Tuning a nanobody against a dynein light chain

The target was dynein light chain from Thripinae: MATELDDDKRFSNDEVMAIINECIDNTIGERSYSNENASSWSKTIAAECIKNLNKLEKPYKYTMTCSIMQKNGAGVHSASSCYWDNCNDAVCSVHWENETAHCIVNVFGFAL

The starting nanobody, numbered sequentially along its chain, was: EVQLVESGGGLVQAGGSLRLSCVASGITGSLGLMAWYRQPPGNERDWVATIYERLTRYADSVKGRFTVSRDNAKNTLYLQMNSLEPEDTATYYCWDFMRDIWGQGTLVTVSS

A model of the two together, with the target as the first chain:
């Protein structure tokens, strides 16, 4: 049975959301979609998110997904589900967009 | 090049108040995810507060006594510290989390 983590060691949705949004903004910002850019952007966002999550020095393992889609009239939906430690484990999902692209990021935190 | 300079530290009696400032220079755009940390003498650096846009988080030890805020027009981060205790004695640092830039610190000493 997992003991509830102290607040300053716990996965904070607001804090993780901030990291995700900053990573996306720094990588994409107002730049226009292209297949070449999207490939580079997704790799950069993933690497930067993991790097910054580790800077929190919280007792978590992180996994994440980053999907970038062109805005072309097609819809997009993303969902996730987990069977895990309901007390300490968490997920943060961000649906980000600019004029030409959608970016969907999921960050999963699994308490150690 | 972004630089952070803290000020407002000093000697104060227990129960007193101080307002710390952290001025950012070299910023293009707004301040992003920012934090205050403190390092008590001979100890490790401890998290104090985080701010992203209007969202704030505080360590349990300072909740209700400290308030973090910012003035985007001046690129300045503030920490209002009330009801100070001797245990609050530390060098206080501001941190631009995403850029991984720390200020030089400002010393706060709370006498009993």
């Amino acid at each position: 049975m997992a003991t509830e983590l102290d607040d300053d060691k716990r996965f904070s949705n607001d804090e993780v959301m901030a990291i995700i949004n900053e990573c996306i903004d720094n990588t994409i910002g107002e730049r226009s979609y292209s297949n070449e850019n999207a490939s580079s952007w997704s790799k950069t966002i993933a690497a930067e998110c993991i790097k910054n999550l580790n800077k929190l020095e919280k007792p978590y393992k992180y996994t994440m997904t980053c999907s970038i889609m062109q805005k072309n009239g097609a819809g997009v939906h993303s969902a996730s589900s987990c069977y895990w430690d309901n007390c300490n484990d968490a997920v943060c999902s961000v649906h980000w967009e600019n004029e030409t692209a959608h970016c969907i990021v999921n960050v999963f935190g699994f308490a150690l | 090049e972004v630089q952070l300079v803290e000020s407002g530290g000093g000697l104060v009696q227990a129960g007193g108040s101080l307002r710390l400032s952290c001025v950012a220079s070299g910023i293009t755009g707004s301040l992003g995810l920012m934090a205050w940390y403190r390092q008590p003498p001979g100890n490790e650096r401890d998290w104090v507060a985080t701010i992203y846009e209007r969202l704030t988080r505080y360590a349990d030890s300072v909740k209700g006594r400290f308030t973090v805020s910012r003035d985007n027009a001046k690129n300045t981060l503030y920490l209002q510290m009330n009801s100070l205790e001797p245990e609050d004695t530390a060098t206080y640092y501001c941190w631009d989390f995403m850029r991984d830039i720390w200020g030089q610190g400002t010393l706060v000493t709370v006498s009993s």

All structures and effects on binding described here were computed, so they are plausible guesses and not measurements.

The first mutant carried S30K, and its predicted affinity stayed about level with the starting design. Neither serine nor lysine at this CDR1 position kept in touch with the target. The starting design remained the baseline, meaning the best design so far, on which each new mutant was built.

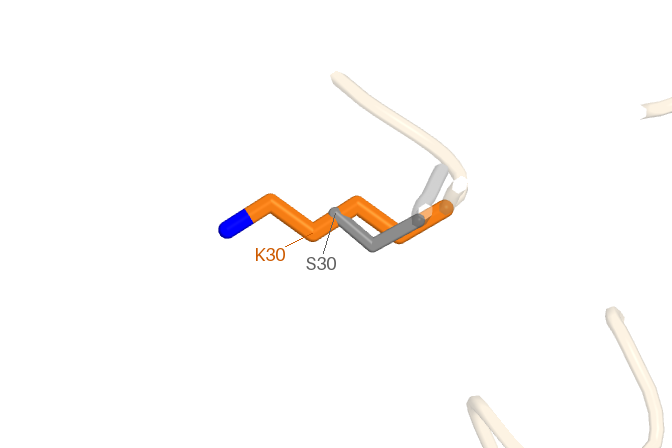
S30K, with no target residue near enough to draw; close-ups show the old side chain in gray, the new one in orange and target residues in blue. Throughout, dashed lines are the polar contacts of just the one model drawn; the description keeps to bonds found in a majority of the models.

Given R54K, the mutant was expected to bind about as well as the baseline. This CDR2 swap exchanged one positive side chain for another, and neither engaged the target. It was not kept.

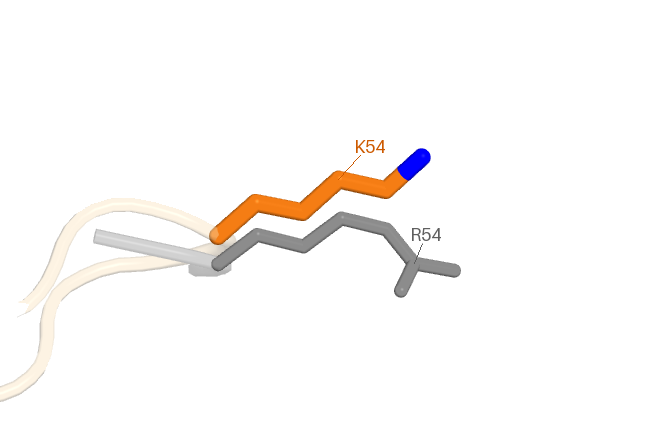
R54K, with no target residue within drawing range.

For S30K+R57W, the takeaway was that predicted binding improved. In CDR2, Arg57 had hydrogen-bonded to the target's Ser12 and formed a salt bridge with its Glu15, but also sat near its positive Lys58. Trp57 lay against target Asp14 and Glu15. Lys30 still made no lasting contact and had been neutral alone, so the gain probably came from tryptophan, which offers a broad surface without charge repulsion. Both swaps entered the baseline.

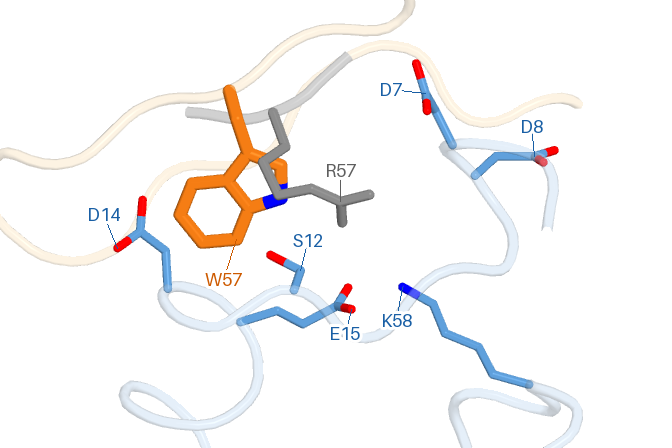
R57W among target residues including Ser12, Asp14, Glu15 and Lys58.

With L55F+F97D, predicted affinity diminished sharply versus the baseline. Leu55 in CDR2 had touched target Asp14, while Phe97 in CDR3 had nestled among target Ile19, Asn52, Lys55 and Leu56. The mutant could not be placed reliably on the target. A charged aspartate probably suited that partly greasy patch poorly, though the swaps were not tested apart. Both were dropped.

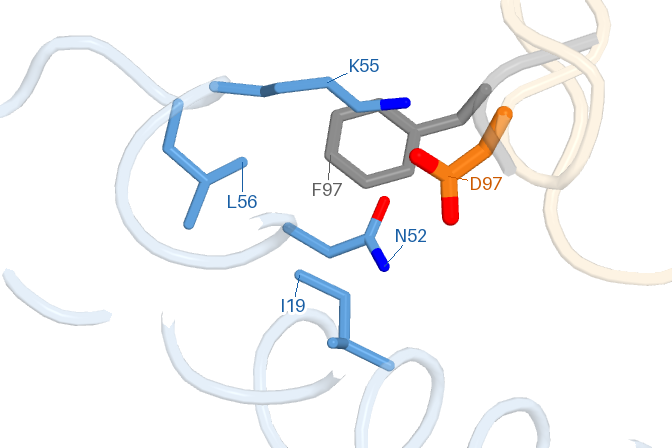
F97D, with the mutant laid onto the earlier pose, beside target Ile19, Asn52, Lys55 and Leu56.

Given L55F+F97W, the mutant was expected to fall far short of the baseline. Phe55 touched target Met17 in place of Asp14. Trp97 kept the neighbors of the old phenylalanine and added a hydrogen bond to the backbone of target Asn52. Elsewhere, however, binder Tyr52 lost its hydrogen bond to target Glu22, and binder Leu33 moved from target Ala18 to Ile19. The larger rings may have nudged the interface out of register, and neither was kept.

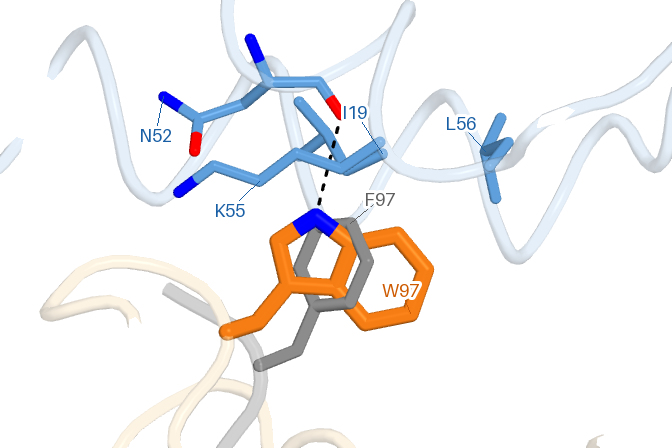
F97W beside target Ile19, Asn52, Lys55 and Leu56.

The takeaway for Y52Q+L55F was that modelled binding deteriorated greatly. Tyr52 in CDR2 had rested against target Ala18 and Glu22 and hydrogen-bonded to the latter. Glutamine can donate a hydrogen bond but lacks the flat ring, which may have mattered. With two swaps and no trustworthy structure of the complex, the cause stayed uncertain, and the baseline stood.

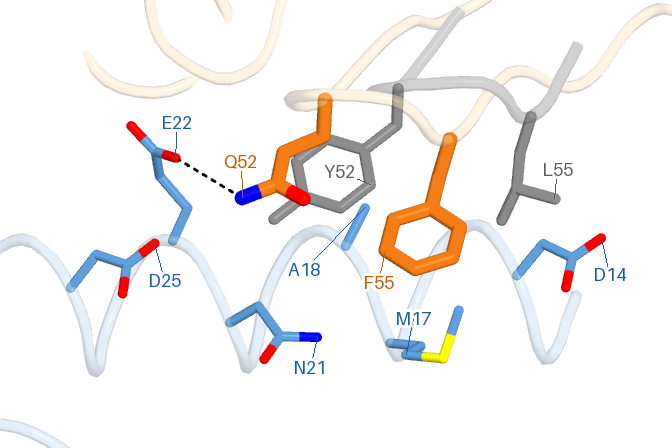
Y52Q+L55F near target residues including Asp14, Met17, Ala18 and Glu22.

With L55R+F97L, computed affinity diminished versus the baseline. Arg55 turned the old contact with target Asp14 into a salt bridge and also reached target Met17. Leu97 kept the backbone hydrogen bond to target Lys55 but no longer leaned against that residue, and the bond between binder Tyr52 and target Glu22 disappeared. The new salt bridge apparently could not make up for these losses, so the pair was set aside.

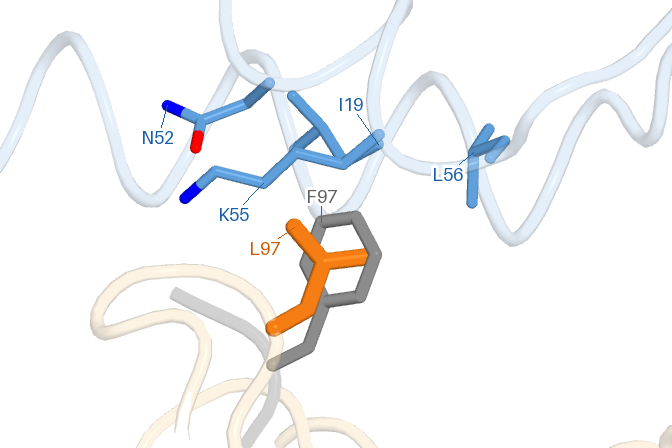
F97L with target Ile19, Asn52, Lys55 and Leu56.

Given L33M, the mutant was expected to surpass the baseline in binding. In CDR1, Leu33 had touched target Ala18, whereas Met33 reached Ile19 on the same helix. Methionine is longer and more flexible than leucine, which plausibly helped it fit this nonpolar spot. Binder Trp57 also gained a hydrogen bond to target Ser12. In the framework, Asp60 gained a backbone hydrogen bond to target Asp8, although it drew near the like charge of target Asp6. L33M was carried forward.

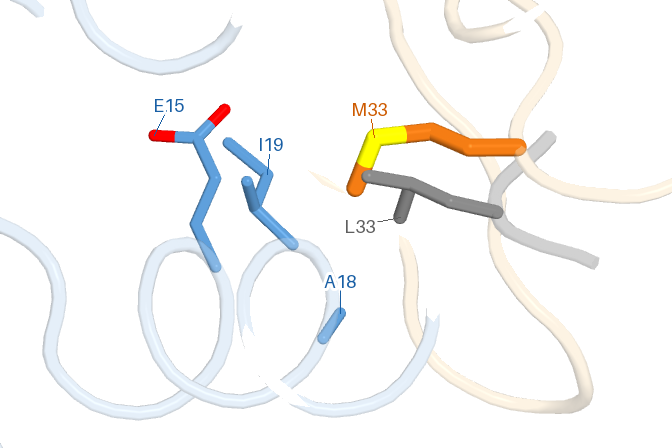
L33M beside target Glu15, Ala18 and Ile19.

For G29S+Y52H, predicted binding held roughly steady. Position 29 in CDR1 had no lasting contact before or after. His52 did what tyrosine had done, lying against target Ala18 and Glu22 and hydrogen-bonding to the glutamate. This suggested that another aromatic ring with a hydrogen-bond donor could serve here. Without a gain, the baseline did not change.

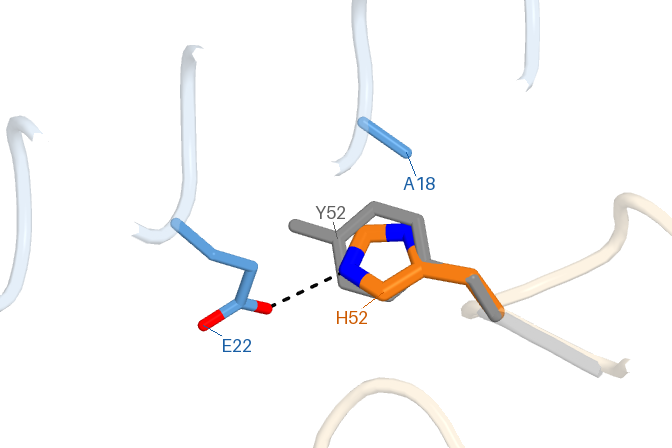
Y52H beside target Ala18 and Glu22.

With W57Y+F97M, predicted affinity dropped far below the baseline. The swaps replaced the tryptophan that met target Ser12, Asp14 and Glu15 with a smaller ring, and the phenylalanine by target Lys55 and Leu56 with a flexible chain. Losing aromatic surface at both sites may have been costly, but no dependable binding arrangement emerged to show it. Neither swap was kept.

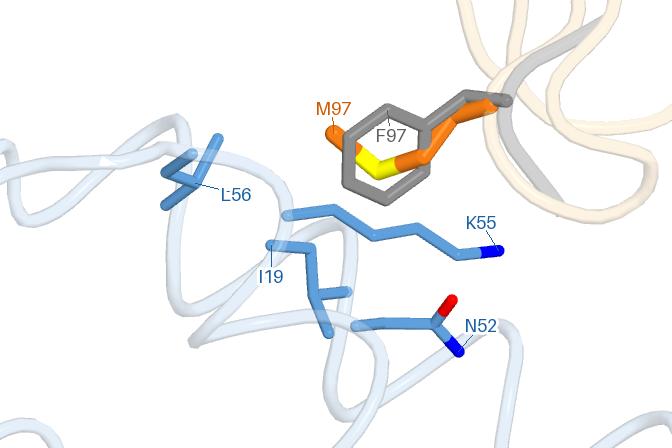
F97M near target Ile19, Asn52, Lys55 and Leu56.

Given G32A+W95G, the mutant was expected to bind better than the baseline. In CDR1, Ala32 brought a methyl group against target Glu22, where glycine had made no stable contact. In CDR3, Gly95 gave up the contact that tryptophan had made with target Lys55. Binder Met33 now touched target Ala18 as well as Ile19, binder Met98 traded target Cys23 for Ile19, and binder Phe97 let go of target Ile19 and Asn52. Binder Asp60 also bonded to the backbone of target Asp8. Filling a small gap, removing bulk, or both may have let the loops settle, so neither swap earned the credit alone. The pair joined the baseline.

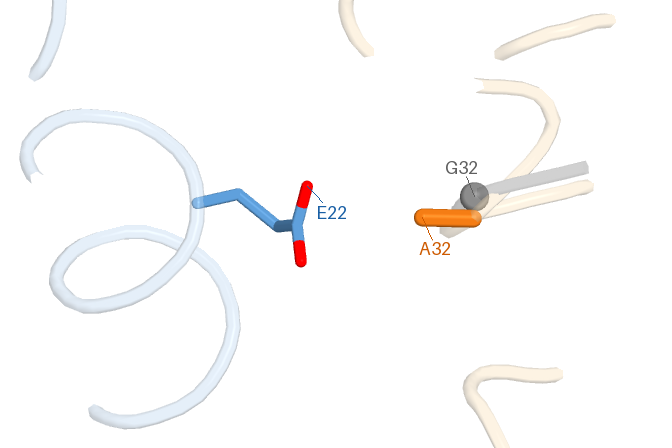
G32A beside target Glu22.

The takeaway for K30Q+Y52I was a steep decline in predicted binding. Lys30 had not been engaging the target, so suspicion fell on Ile52, which has neither a ring to lay against target Ala18 nor a donor for target Glu22. The mutant's placement was too uncertain to confirm this, and it was discarded.

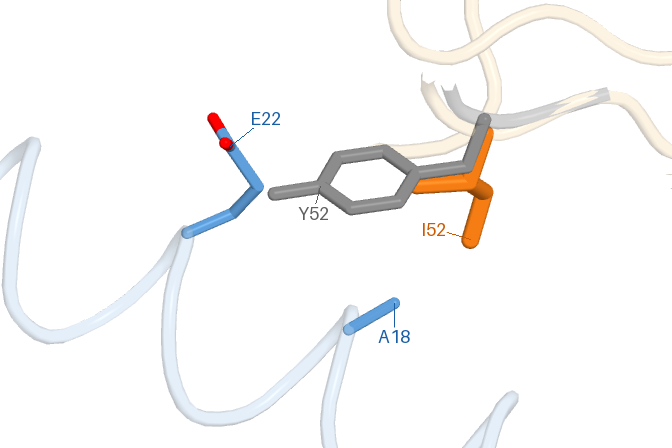
Y52I, with the mutant laid onto the earlier pose, near target Ala18 and Glu22.

With M98H, modelled affinity diminished greatly versus the baseline. Like methionine, His98 in CDR3 touched target Ile19, Glu22 and Asn52, and it added a hydrogen bond to Asn52. Binder Asp100 even gained a salt bridge to target Lys55. Yet binder Ala32 parted from target Glu22, binder Met33 parted from target Ala18, and binder Tyr52 lost its hydrogen bond. The rigid, polar ring seemingly made its own contacts at the expense of its neighbors' fit. Met98 stayed.

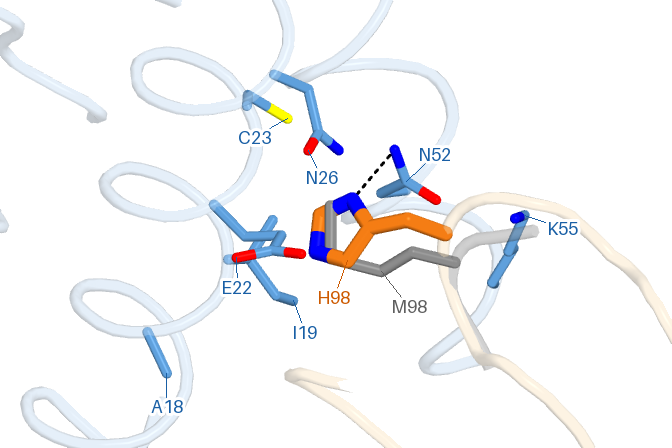
M98H among target residues including Ile19, Glu22, Asn52 and Lys55.

Given W57R+F97I, the mutant was expected to trail the baseline by a wide margin. It lacked both the ring that had covered target Asp14 and Glu15 and the ring that had met target Lys55 and Leu56. No credible complex was obtained, so contacts could not show how the blame divided. The baseline was unchanged.

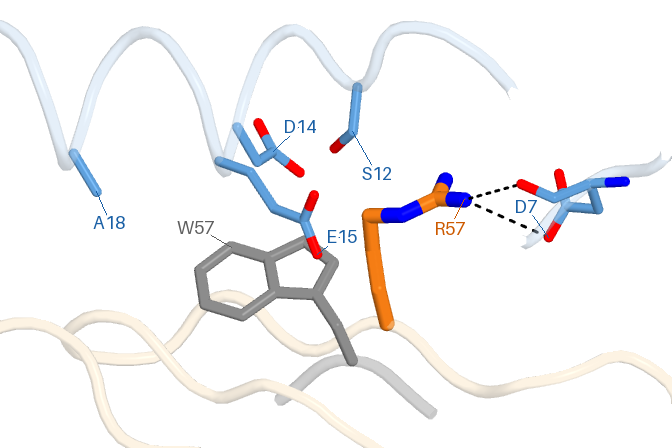
W57R near target Asp7, Ser12, Asp14, Glu15 and Ala18.

For W57R alone, predicted binding deteriorated severely. Arg57 regained its salt bridge with target Glu15, but lost tryptophan's contact with target Asp14 and its hydrogen bond to target Ser12, and again sat near the positive target Lys58. Binder Met33 also slipped off target Ala18, and binder Asp60 lost its bond to the backbone of target Asp8. Despite its acidic residues, this patch appeared to prefer a broad neutral ring to a positive charge. Trp57 was retained.

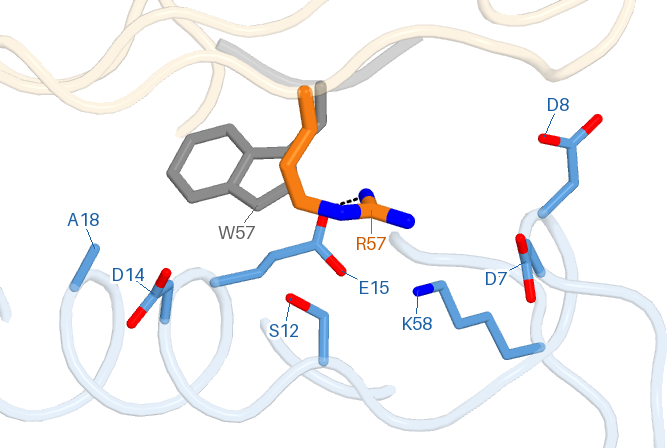
W57R with target residues including Ser12, Asp14, Glu15 and Lys58.

With M33F+Y52L, computed affinity fell far below the baseline. A stiff ring replaced the methionine fitted against target Ala18 and Ile19, while leucine removed the ring and donor facing target Glu22. Crowding or the missing hydrogen bond could have been responsible, but the mutant had no well-defined position on the target to inspect. Both swaps were dropped.

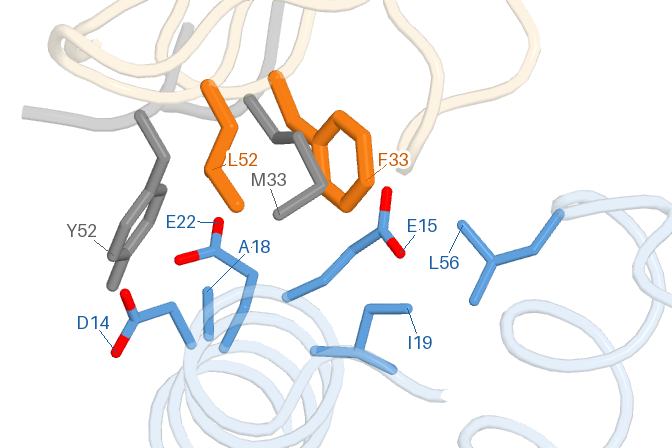
M33F+Y52L near target residues including Ala18, Ile19 and Glu22.

Given Y52F, the mutant was expected to fall far short of the baseline in binding. Phe52 still lay against target Ala18 and Glu22, but without the hydroxyl it could not hydrogen-bond to the glutamate. No other contact changed. Together with the tolerance of histidine, this pointed strongly to the hydrogen bond as a key part of the interface, and Tyr52 was kept.

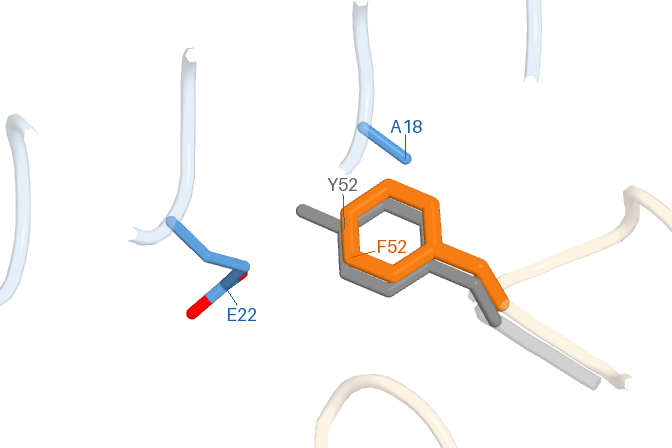
Y52F beside target Ala18 and Glu22.

The takeaway for K30S+Y52F was that modelled binding deteriorated sharply. Ser30, like lysine, did not engage the target, and Phe52 again lacked the bond to target Glu22. New contacts from binder Asp60 to target Asp7 and from binder Phe97 to target Ile19 evidently did not compensate. The baseline stood.

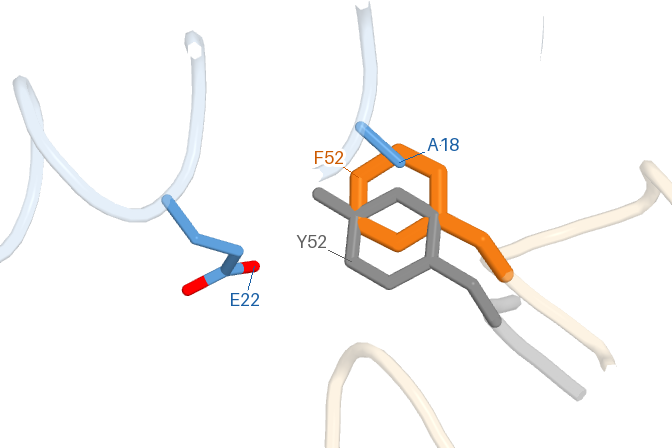
The Y52F swap with target Ala18 and Glu22.

With K30S+W57R, predicted affinity diminished greatly versus the baseline. Position 30 stayed out of contact, but the nanobody shifted on the target. Arg57 left the tryptophan's site, bonded to the backbone of target Leu56 and pressed against the like-charged target Lys58. Salt bridges formed from binder Lys63, Arg99 and Asp100 to target Asp8, Glu22 and Lys55, respectively, while binder Ala32 and Met33 lost their hold on the helix. Charge pairs again seemed a poor substitute for a close fit, and the mutant was not kept.

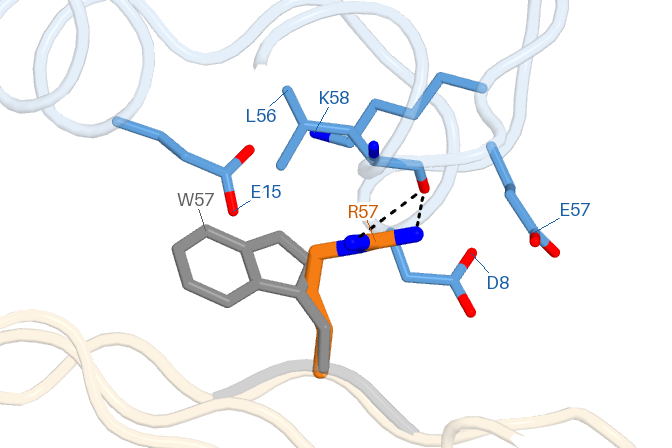
W57R, with the old binder laid onto the new pose, near target Asp8, Glu15, Leu56, Glu57 and Lys58.

The best design overall carried S30K+G32A+L33M+R57W+W95G. It was predicted to bind far better than the starting nanobody, and its interface was modelled with confidence. Its sequence was: EVQLVESGGGLVQAGGSLRLSCVASGITGKLAMMAWYRQPPGNERDWVATIYERLTWYADSVKGRFTVSRDNAKNTLYLQMNSLEPEDTATYYCGDFMRDIWGQGTLVTVSS

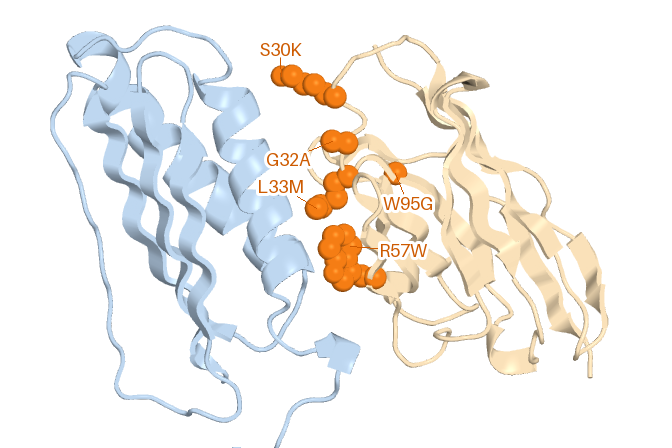
The whole final complex, with the target in pale blue, the binder in pale orange and side chains that differ from the start as orange spheres.

The predictions favored a binder that fitted closely along the target helix bearing Asp14, Glu15, Ala18, Ile19 and Glu22. At binder position 52, they favored an aromatic ring able to donate a hydrogen bond to target Glu22, either tyrosine or histidine. At position 57 they favored broad, neutral tryptophan over target Ser12, Asp14 and Glu15. Flexible, nonpolar methionines suited binder positions 33 and 98, both meeting target Ile19. Small residues at binder positions 32 and 95, alanine and glycine, were favored as a pair. Binder Phe97, against target Lys55 and Leu56, seemed worth keeping, although it was only ever replaced alongside another swap. Framework Asp60 added hydrogen bonds to target Asp8 despite acidic surroundings, while the swaps at binder positions 29, 30 and 54 showed no effect of their own.

The predictions argued against removing the donor at binder position 52, placing arginine at 57 near target Lys58, or putting histidine at 98. They also gave little reason to chase extra salt bridges or hydrogen bonds, since mutants that gained them while loosening the fit along the helix were expected to bind more weakly.